Client: The target is a cupredoxin domain-containing protein from Tateyamaria, possibly just one domain of it: MKRAIFTGTVVTALIFATTAMAAEHNILILPDTYFPETTYLNPGDTVKFINISGDEHTIIAANEAWTIGPLDAEEEYSMVVDSEIERTFHNANAINSDGTYAVTGDISFDASPVN

The starting design is a 67-residue minibinder: SLREEIKEAVKEVIEDEDYREKFKNLTDEEFEEVVDEFEELTKNGEYSKKEMKKLAKFLIKRELAKQ

Here is the predicted structure of the unmutated complex.
Amino acid sequence: MKRAIFTGTVVTALIFATTAMAAEHNILILPDTYFPETTYLNPGDTVKFINISGDEHTIIAANEAWTIGPLDAEEEYSMVVDSEIERTFHNANAINSDGTYAVTGDISFDASPVN
Amino acid sequence: SLREEIKEAVKEVIEDEDYREKFKNLTDEEFEEVVDEFEELTKNGEYSKKEMKKLAKFLIKRELAKQ
């Protein structure tokens, strides 16, 4: 009895609700880490990188998939995270002696483990 | 509330034996500024106590450096 009403409503509401319910998540750039190190969000959400480290900062994604910056101190940058974007990123200027990145951040579509 | 959790994290850092003398000069006004900035920076996320203390240490040091 109830399914016909549900079917019509769900199709329209999903498109609008997805667009209207996108969240914004801060990723803070500290001198030696990203805060949080892993940001849990849904595809379509926005991340805002906020450089509070006191120095210029450039972010580079794994495989050089994308770059942000250089960001001056206190500068911000926002981007929408879709399901296909590279979600591992590094401080481009913090490289270990073996050539690996010293500082890593991650974006996860998994459920947040908080609590 | 989030603000109460932030205040607890900041107080725990200030009262930590390793940092107490270093941070004892934080005024009540500077404390509220740290809490305000902490709240604004973290309003859209969820954080563990360890993470909150890490950010609290950073923000306290930065506030005191303005002196």

Where does it sit?

Consultant: On a patch of strands and loops where the target's hydrophobic Leu28, Leu30, Phe35 and Ile52 are flanked by acidic Glu37 and Glu74. The binder presents helix 3, helix 4 and the loop between them. All the structures and changes in binding are predictions, not measurements.

Client: What happens with Leu41→Met, Thr42→Leu, Asn44→His and Arg62→Leu in the binder?

Consultant: The variant ranks far lower. Originally, Leu41 lies against the target's Leu28 and Ile50, Asn44 hydrogen-bonds to its Glu24 backbone, and Arg62 pairs with its Glu74. Leucine cannot keep that salt bridge, but the variant has no reliable placement, so the cause is uncertain.

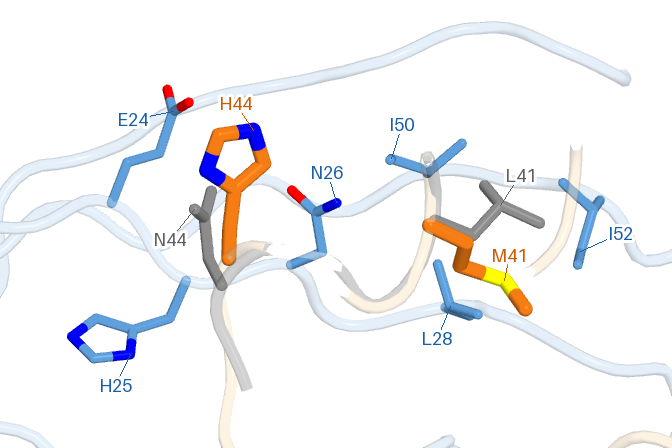
Leu41→Met and Asn44→His overlaid on the earlier pose, with old side chains gray, new ones orange, and target residues including Glu24, Asn26 and Leu28 blue. Here and below, any dashes link polar atoms that lie close in one sampled model; only those that persist from model to model count as bonds in the text.

Client: And Glu51→Phe with Phe58→Met?

Consultant: Computed binding drops sharply. In helix 4, Glu51 normally meets the target's Phe35, and Phe58 covers its Leu30, Pro31 and Ile52. The new complex is too uncertain to show which substitution matters.

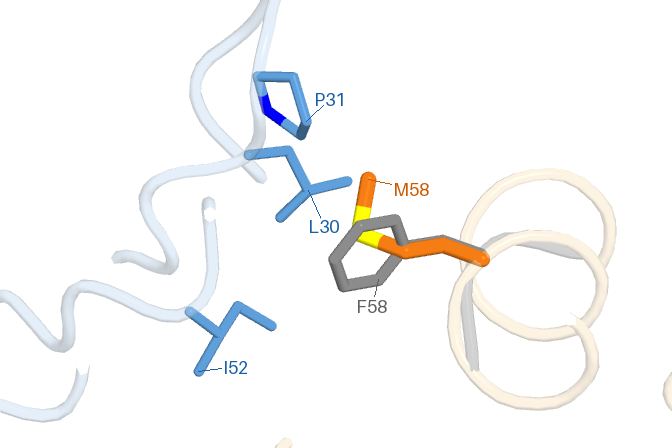
Phe58→Met overlaid on the earlier pose, beside target Leu30, Pro31 and Ile52.

Client: What about Glu30→Asp?

Consultant: The ranking is essentially unchanged. This helix 3 position stays acidic and has no lasting target contact either way.

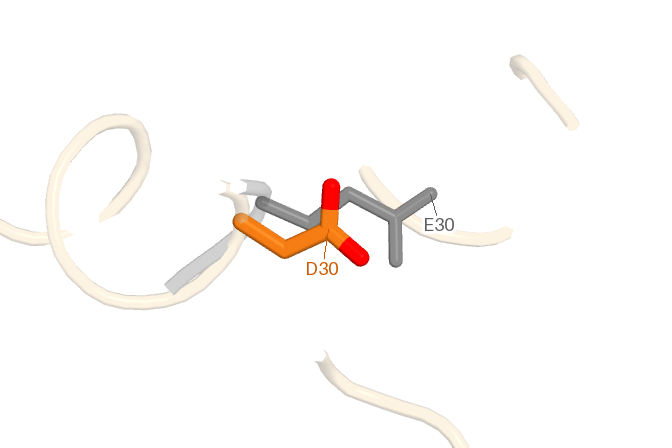
Glu30→Asp, with no target residue close enough to draw.

Client: Glu46→Ile?

Consultant: Predicted binding stays about level. This loop residue loses its contact with the target's Val114, which apparently contributes little.

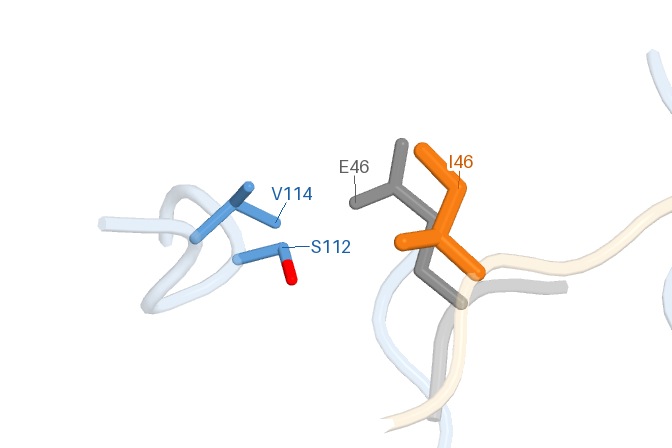
Glu46→Ile beside target Ser112 and Val114.

Client: Lys22→Arg together with Leu26→Phe?

Consultant: The calculation shows no real preference. Neither position, in helix 2 and the following loop, engages the target before or after. The starting sequence remains the working design.

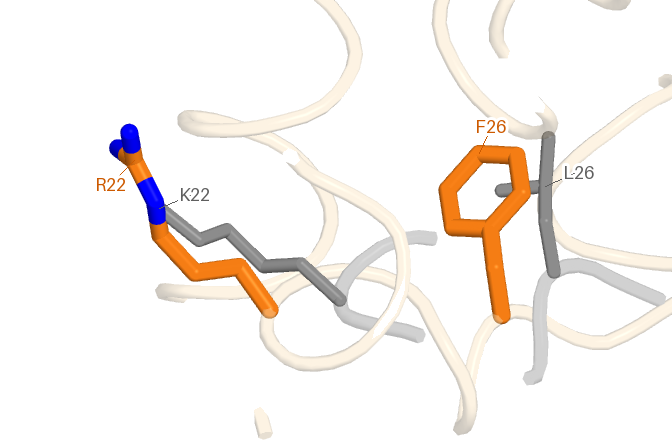
Lys22→Arg and Leu26→Phe, with no target residue nearby.

Client: How does Leu2→Glu fare?

Consultant: It ranks higher and becomes the working design. Contacts don't explain this, since neither side chain steadily touches the target. Glutamate often suits a helix's amino-terminal end, so it may stabilize helix 1.

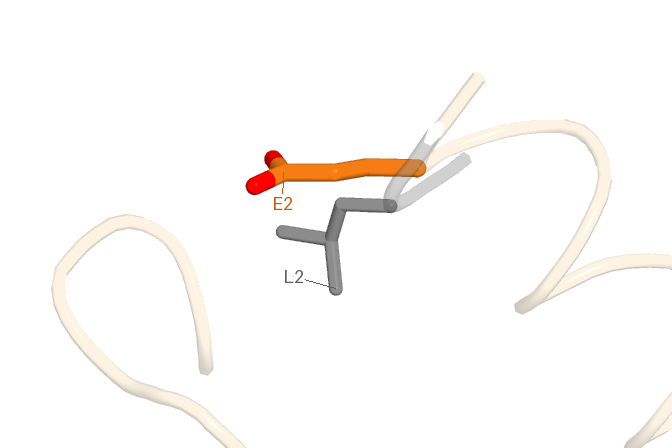
Leu2→Glu, with no target residue within drawing range.

Client: Leu41→Tyr with Phe58→Ile?

Consultant: Predicted binding is weaker. In helix 3, tyrosine keeps leucine's contacts. Ile58 retains the target's Leu30 but loses Pro31 and Ile52, although the binder's Arg62 now reaches Ile52. Reduced coverage by the smaller residue 58 is a plausible cause, but it is not isolated.

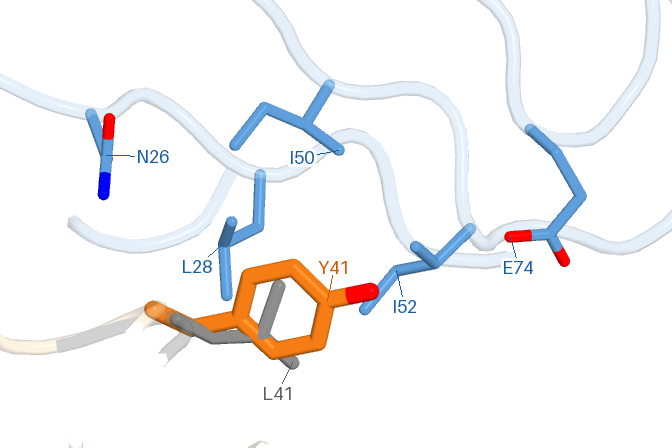
Leu41→Tyr near target Asn26, Leu28, Ile50 and Ile52.

Client: What comes of Thr42→Ser and Gly45→Ile?

Consultant: Computed binding rises greatly, and both enter the working design. Where the loop's glycine made no steady contact, Ile45 spans the target's Asn26, Leu28, Phe35 and Pro36. Ser42 also settles against Phe35, while the binder's Glu46 and Glu51 gain hydrogen bonds to target Ser112 and the Glu37 backbone, respectively. The binder's Leu41 releases Asn26 and Leu28, and Arg62 loses its salt bridge. Burying a branched hydrophobic side chain probably outweighs those losses, though the credit belongs to the pair.

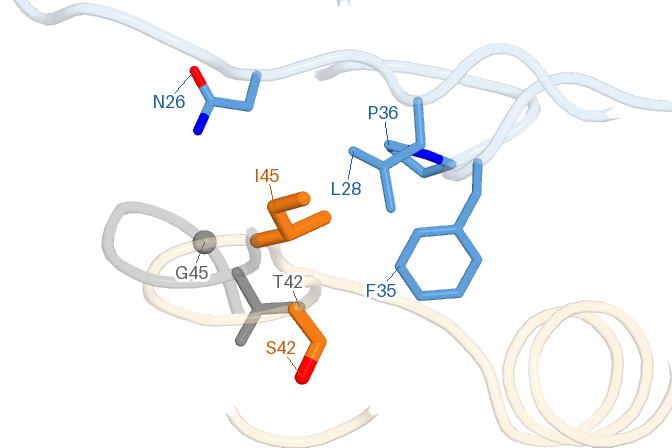
Gly45→Ile and Thr42→Ser with target Asn26, Leu28, Phe35 and Pro36.

Client: Glu46→Asp and Leu55→Glu?

Consultant: The calculation strongly disfavors them. Leu55, in helix 4, rests on the target's Leu28, Leu30 and Phe35, whereas glutamate keeps only Phe35. The shorter Asp46 loses the hydrogen bond to target Ser112. Placing a charge on that hydrophobic surface is probably costly.

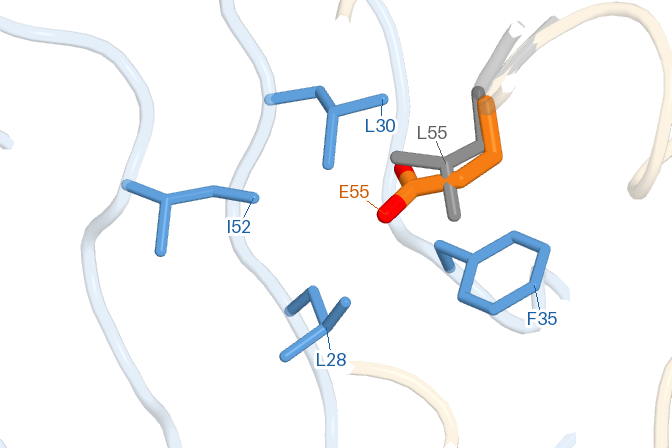
Leu55→Glu among target Leu28, Leu30, Phe35 and Ile52.

Client: What about Tyr47→Leu, Met52→Phe, Lys54→Ala and Phe58→His?

Consultant: By the model, this variant is much less likely to bind. Leu47 only grazes the target's Phe35, which Tyr47 lay against, and the binder's Ser42, Ile45 and residue 52 lose touch with that ring. Ala54 gives up the salt bridge to target Glu37. His58 keeps most of phenylalanine's contacts, so the damage may lie mainly around Phe35 and Glu37.

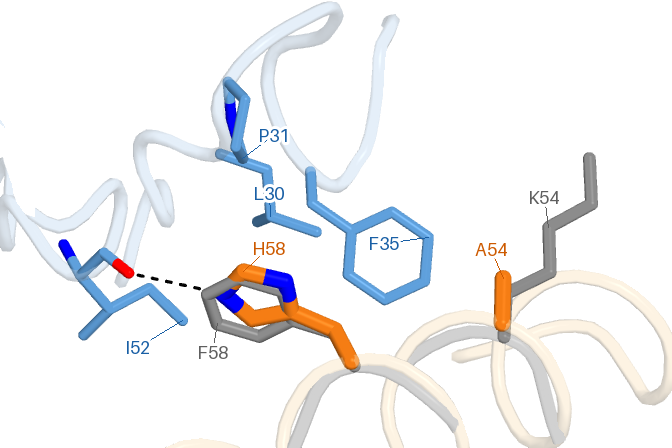
Phe58→His and Lys54→Ala near target Leu30, Pro31, Phe35 and Ile52, with the old binder overlaid on the new pose.

Client: Glu46→Lys, Tyr47→Phe, Lys49→Met and Leu55→Met?

Consultant: That combination ranks lower. Lys46 lacks the hydrogen bond to the target's Ser112, and Met55 misses its Leu28. Phe47 still meets target Phe35, and position 49 stays off the interface. A poorer fit at 55 is one possible reason.

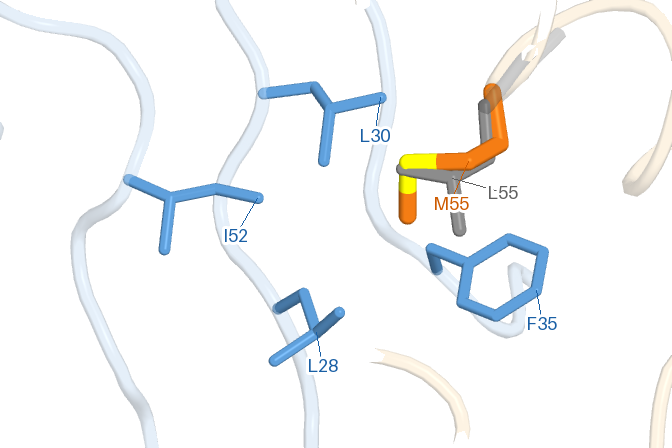
Leu55→Met beside target Leu28, Leu30, Phe35 and Ile52.

Client: And Glu51→Leu, Leu55→Asn, Phe58→Gly and Arg62→Tyr?

Consultant: Predicted binding is far weaker, and no dependable complex emerges. Leu55 and Phe58 cover much of the target's hydrophobic patch, including Leu30. A polar asparagine and a glycine presumably cannot replace that surface, and glycine may also loosen helix 4.

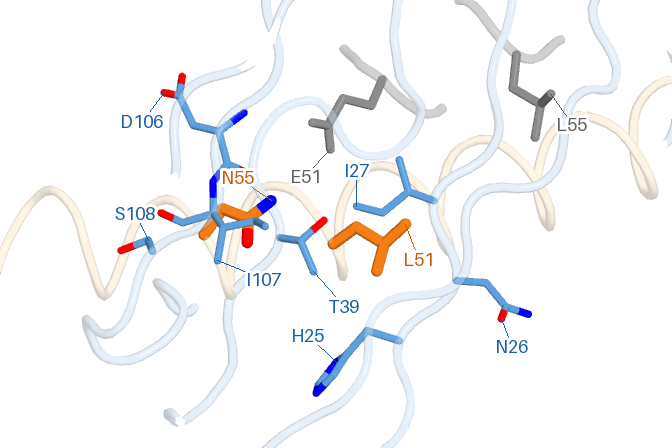
Glu51→Leu and Leu55→Asn overlaid on the earlier pose, with target residues including Asn26, Ile27, Thr39 and Ile107.

Client: Tyr47→Phe, Lys54→Leu, Leu55→Arg and Arg62→Lys?

Consultant: Computed binding falls steeply. The binder's placement is uncertain, but leucine cannot reproduce Lys54's salt bridge to the target's Glu37, and Arg55 brings charge to a position that faced hydrophobic residues. Either could contribute.

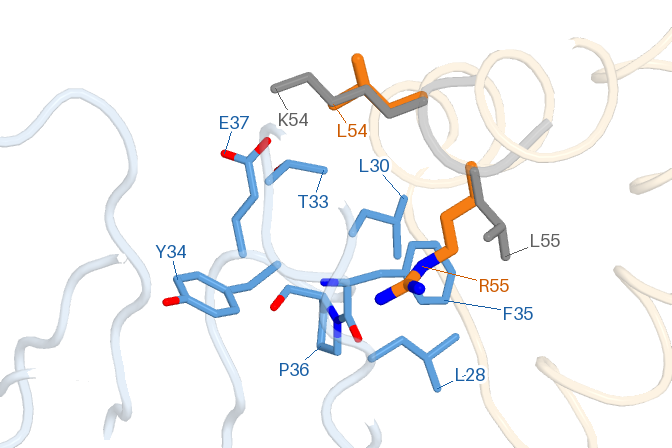
Leu55→Arg and Lys54→Leu overlaid on the earlier pose, near target Leu28, Leu30, Phe35 and Glu37.

Client: How about Glu51→Tyr with Phe58→Val?

Consultant: The pair ranks much lower. Tyr51 trades contact with the target's Pro36 for Thr33, while the binder's Lys54 loses both Thr33 and its salt bridge to Glu37, perhaps crowded out by the ring. The smaller Val58 no longer reaches target Leu30 or Ser53.

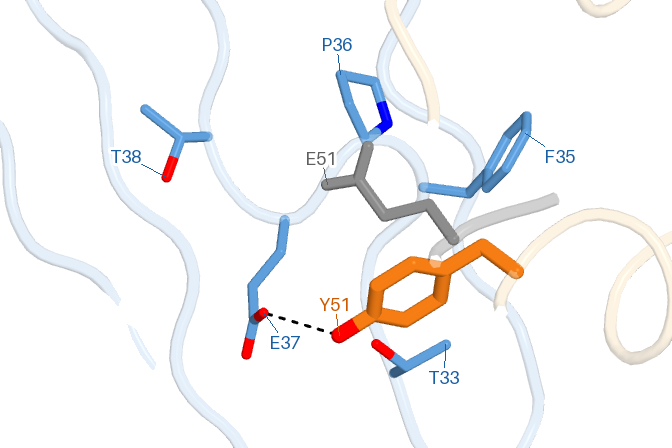
Glu51→Tyr with target Thr33, Phe35, Pro36 and Glu37.

Client: What does Tyr47→Leu do alone?

Consultant: It is strongly disfavored by the calculation. Leucine still touches the target's Phe35, but the binder's Ser42 and Ile45 come away from it, and Glu51 leaves target Pro36. New contacts with the target's Glu24, Asn26 and Leu28 do not compensate. The aromatic ring may hold the loop in shape around Phe35.

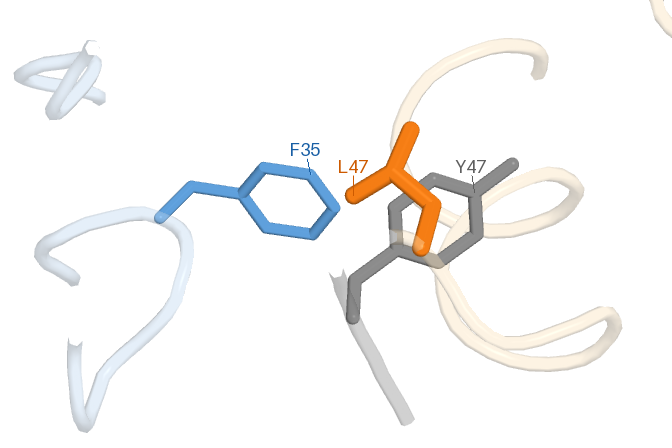
Tyr47→Leu beside target Phe35.

Client: Arg20→Lys, Ser48→Thr, Glu51→Asp and Met52→Ala?

Consultant: Predicted binding is stronger, and all four join the working design. Asp51 keeps the target's Phe35 and Pro36 and the hydrogen bond to its Glu37 backbone. It stops pressing against Glu37, though the like charges remain close. The binder's Lys50 gains a salt bridge to Glu37, while Leu55 loses target Leu28. Positions 20 and 48 stay off the target, and 52 still only brushes Phe35. A better charge arrangement may explain the gain, but no substitution is isolated.

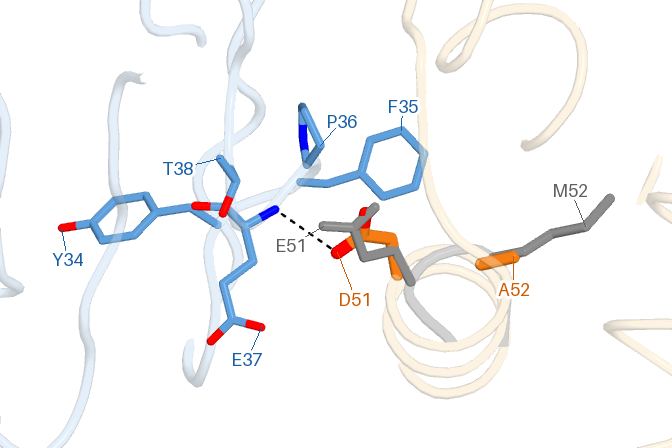
Glu51→Asp and Met52→Ala near target Phe35, Pro36 and Glu37.

Client: Tyr47→His, Asp51→His, Ala52→Gly and Leu55→Val?

Consultant: The model makes binding much less likely and gives no trustworthy placement. All four original residues border the target's Phe35, so changing them together probably disrupts the enclosure around it.

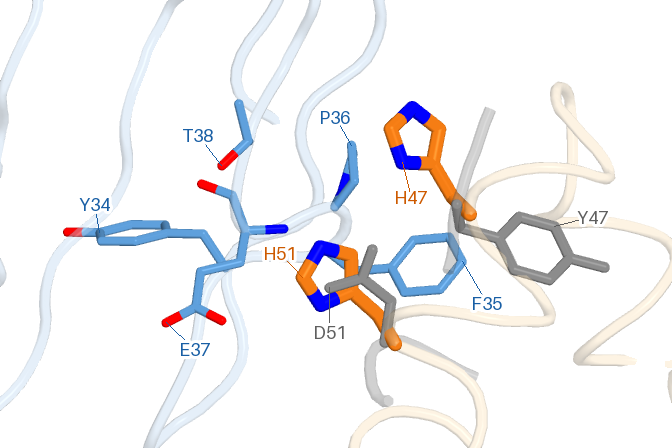
Asp51→His and Tyr47→His overlaid on the earlier pose, near target Phe35, Pro36 and Glu37.

Client: Glu46→Asn?

Consultant: Computed binding hardly moves, and the working design stands. Asparagine loses the hydrogen bond to the target's Ser112 and only skims Pro36, suggesting that bond is dispensable.

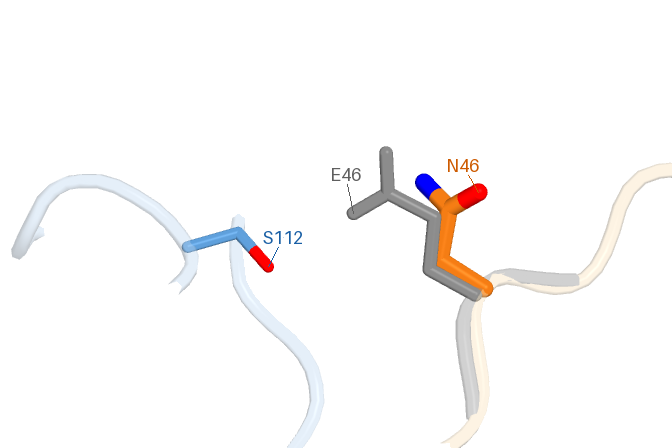
Glu46→Asn beside target Ser112.

Client: And Asp51→Glu with Phe58→His?

Consultant: The variant ranks about the same and is not carried forward. His58 keeps the target's Leu30, Pro31, Ile52 and Ser53, adding a hydrogen bond to the Ile52 backbone. Glu51 again presses on target Glu37. The binder's Lys50 loses its salt bridge, while Arg62 regains one and Leu55 recovers target Leu28. Gains and losses may cancel.

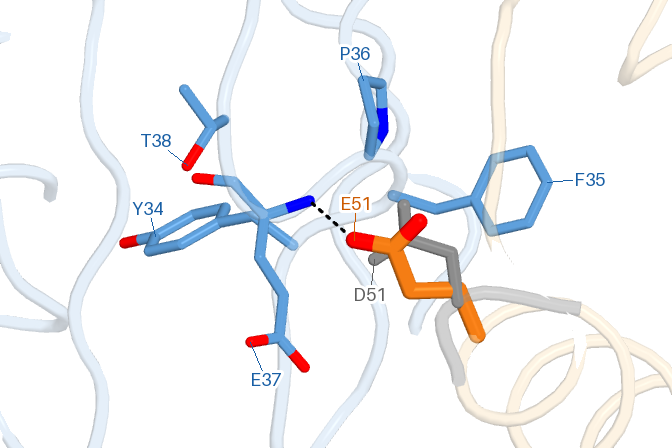
Asp51→Glu near target Phe35, Pro36 and Glu37.

Client: Which design comes out best overall?

Consultant: The one carrying Leu2→Glu, Arg20→Lys, Thr42→Ser, Gly45→Ile, Ser48→Thr, Glu51→Asp and Met52→Ala. It ranks far above the start, with a confidently predicted interface: SEREEIKEAVKEVIEDEDYKEKFKNLTDEEFEEVVDEFEELSKNIEYTKKDAKKLAKFLIKRELAKQ

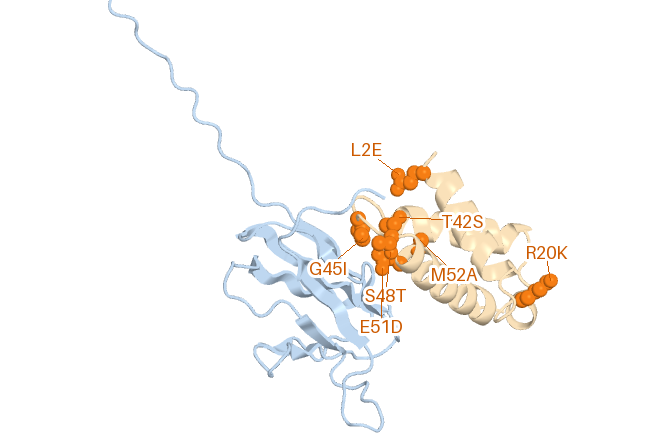
The final complex, with the target pale blue, the binder pale orange, and side chains differing from the start as orange spheres.

Client: So what does this target want from a binder?

Consultant: The predictions favor surrounding its Phe35, using a small serine at binder position 42, hydrophobic isoleucine at 45, aromatic tyrosine at 47 and leucine at 55. They favor a ring at 58 over the target's Leu30, Pro31 and Ile52: phenylalanine, with histidine tolerated alongside Glu51. Near the target's Glu37, they favor an acidic residue at 51 bonding to the backbone, with lysines at 50 and 54 meeting the charge. Position 46 is forgiving.

The clearest thing to avoid is leucine at 47. The calculation also disfavors every variant that replaces Leu55 or Lys54, removes the ring at 58, or makes 51 nonacidic, though those substitutions always come with others.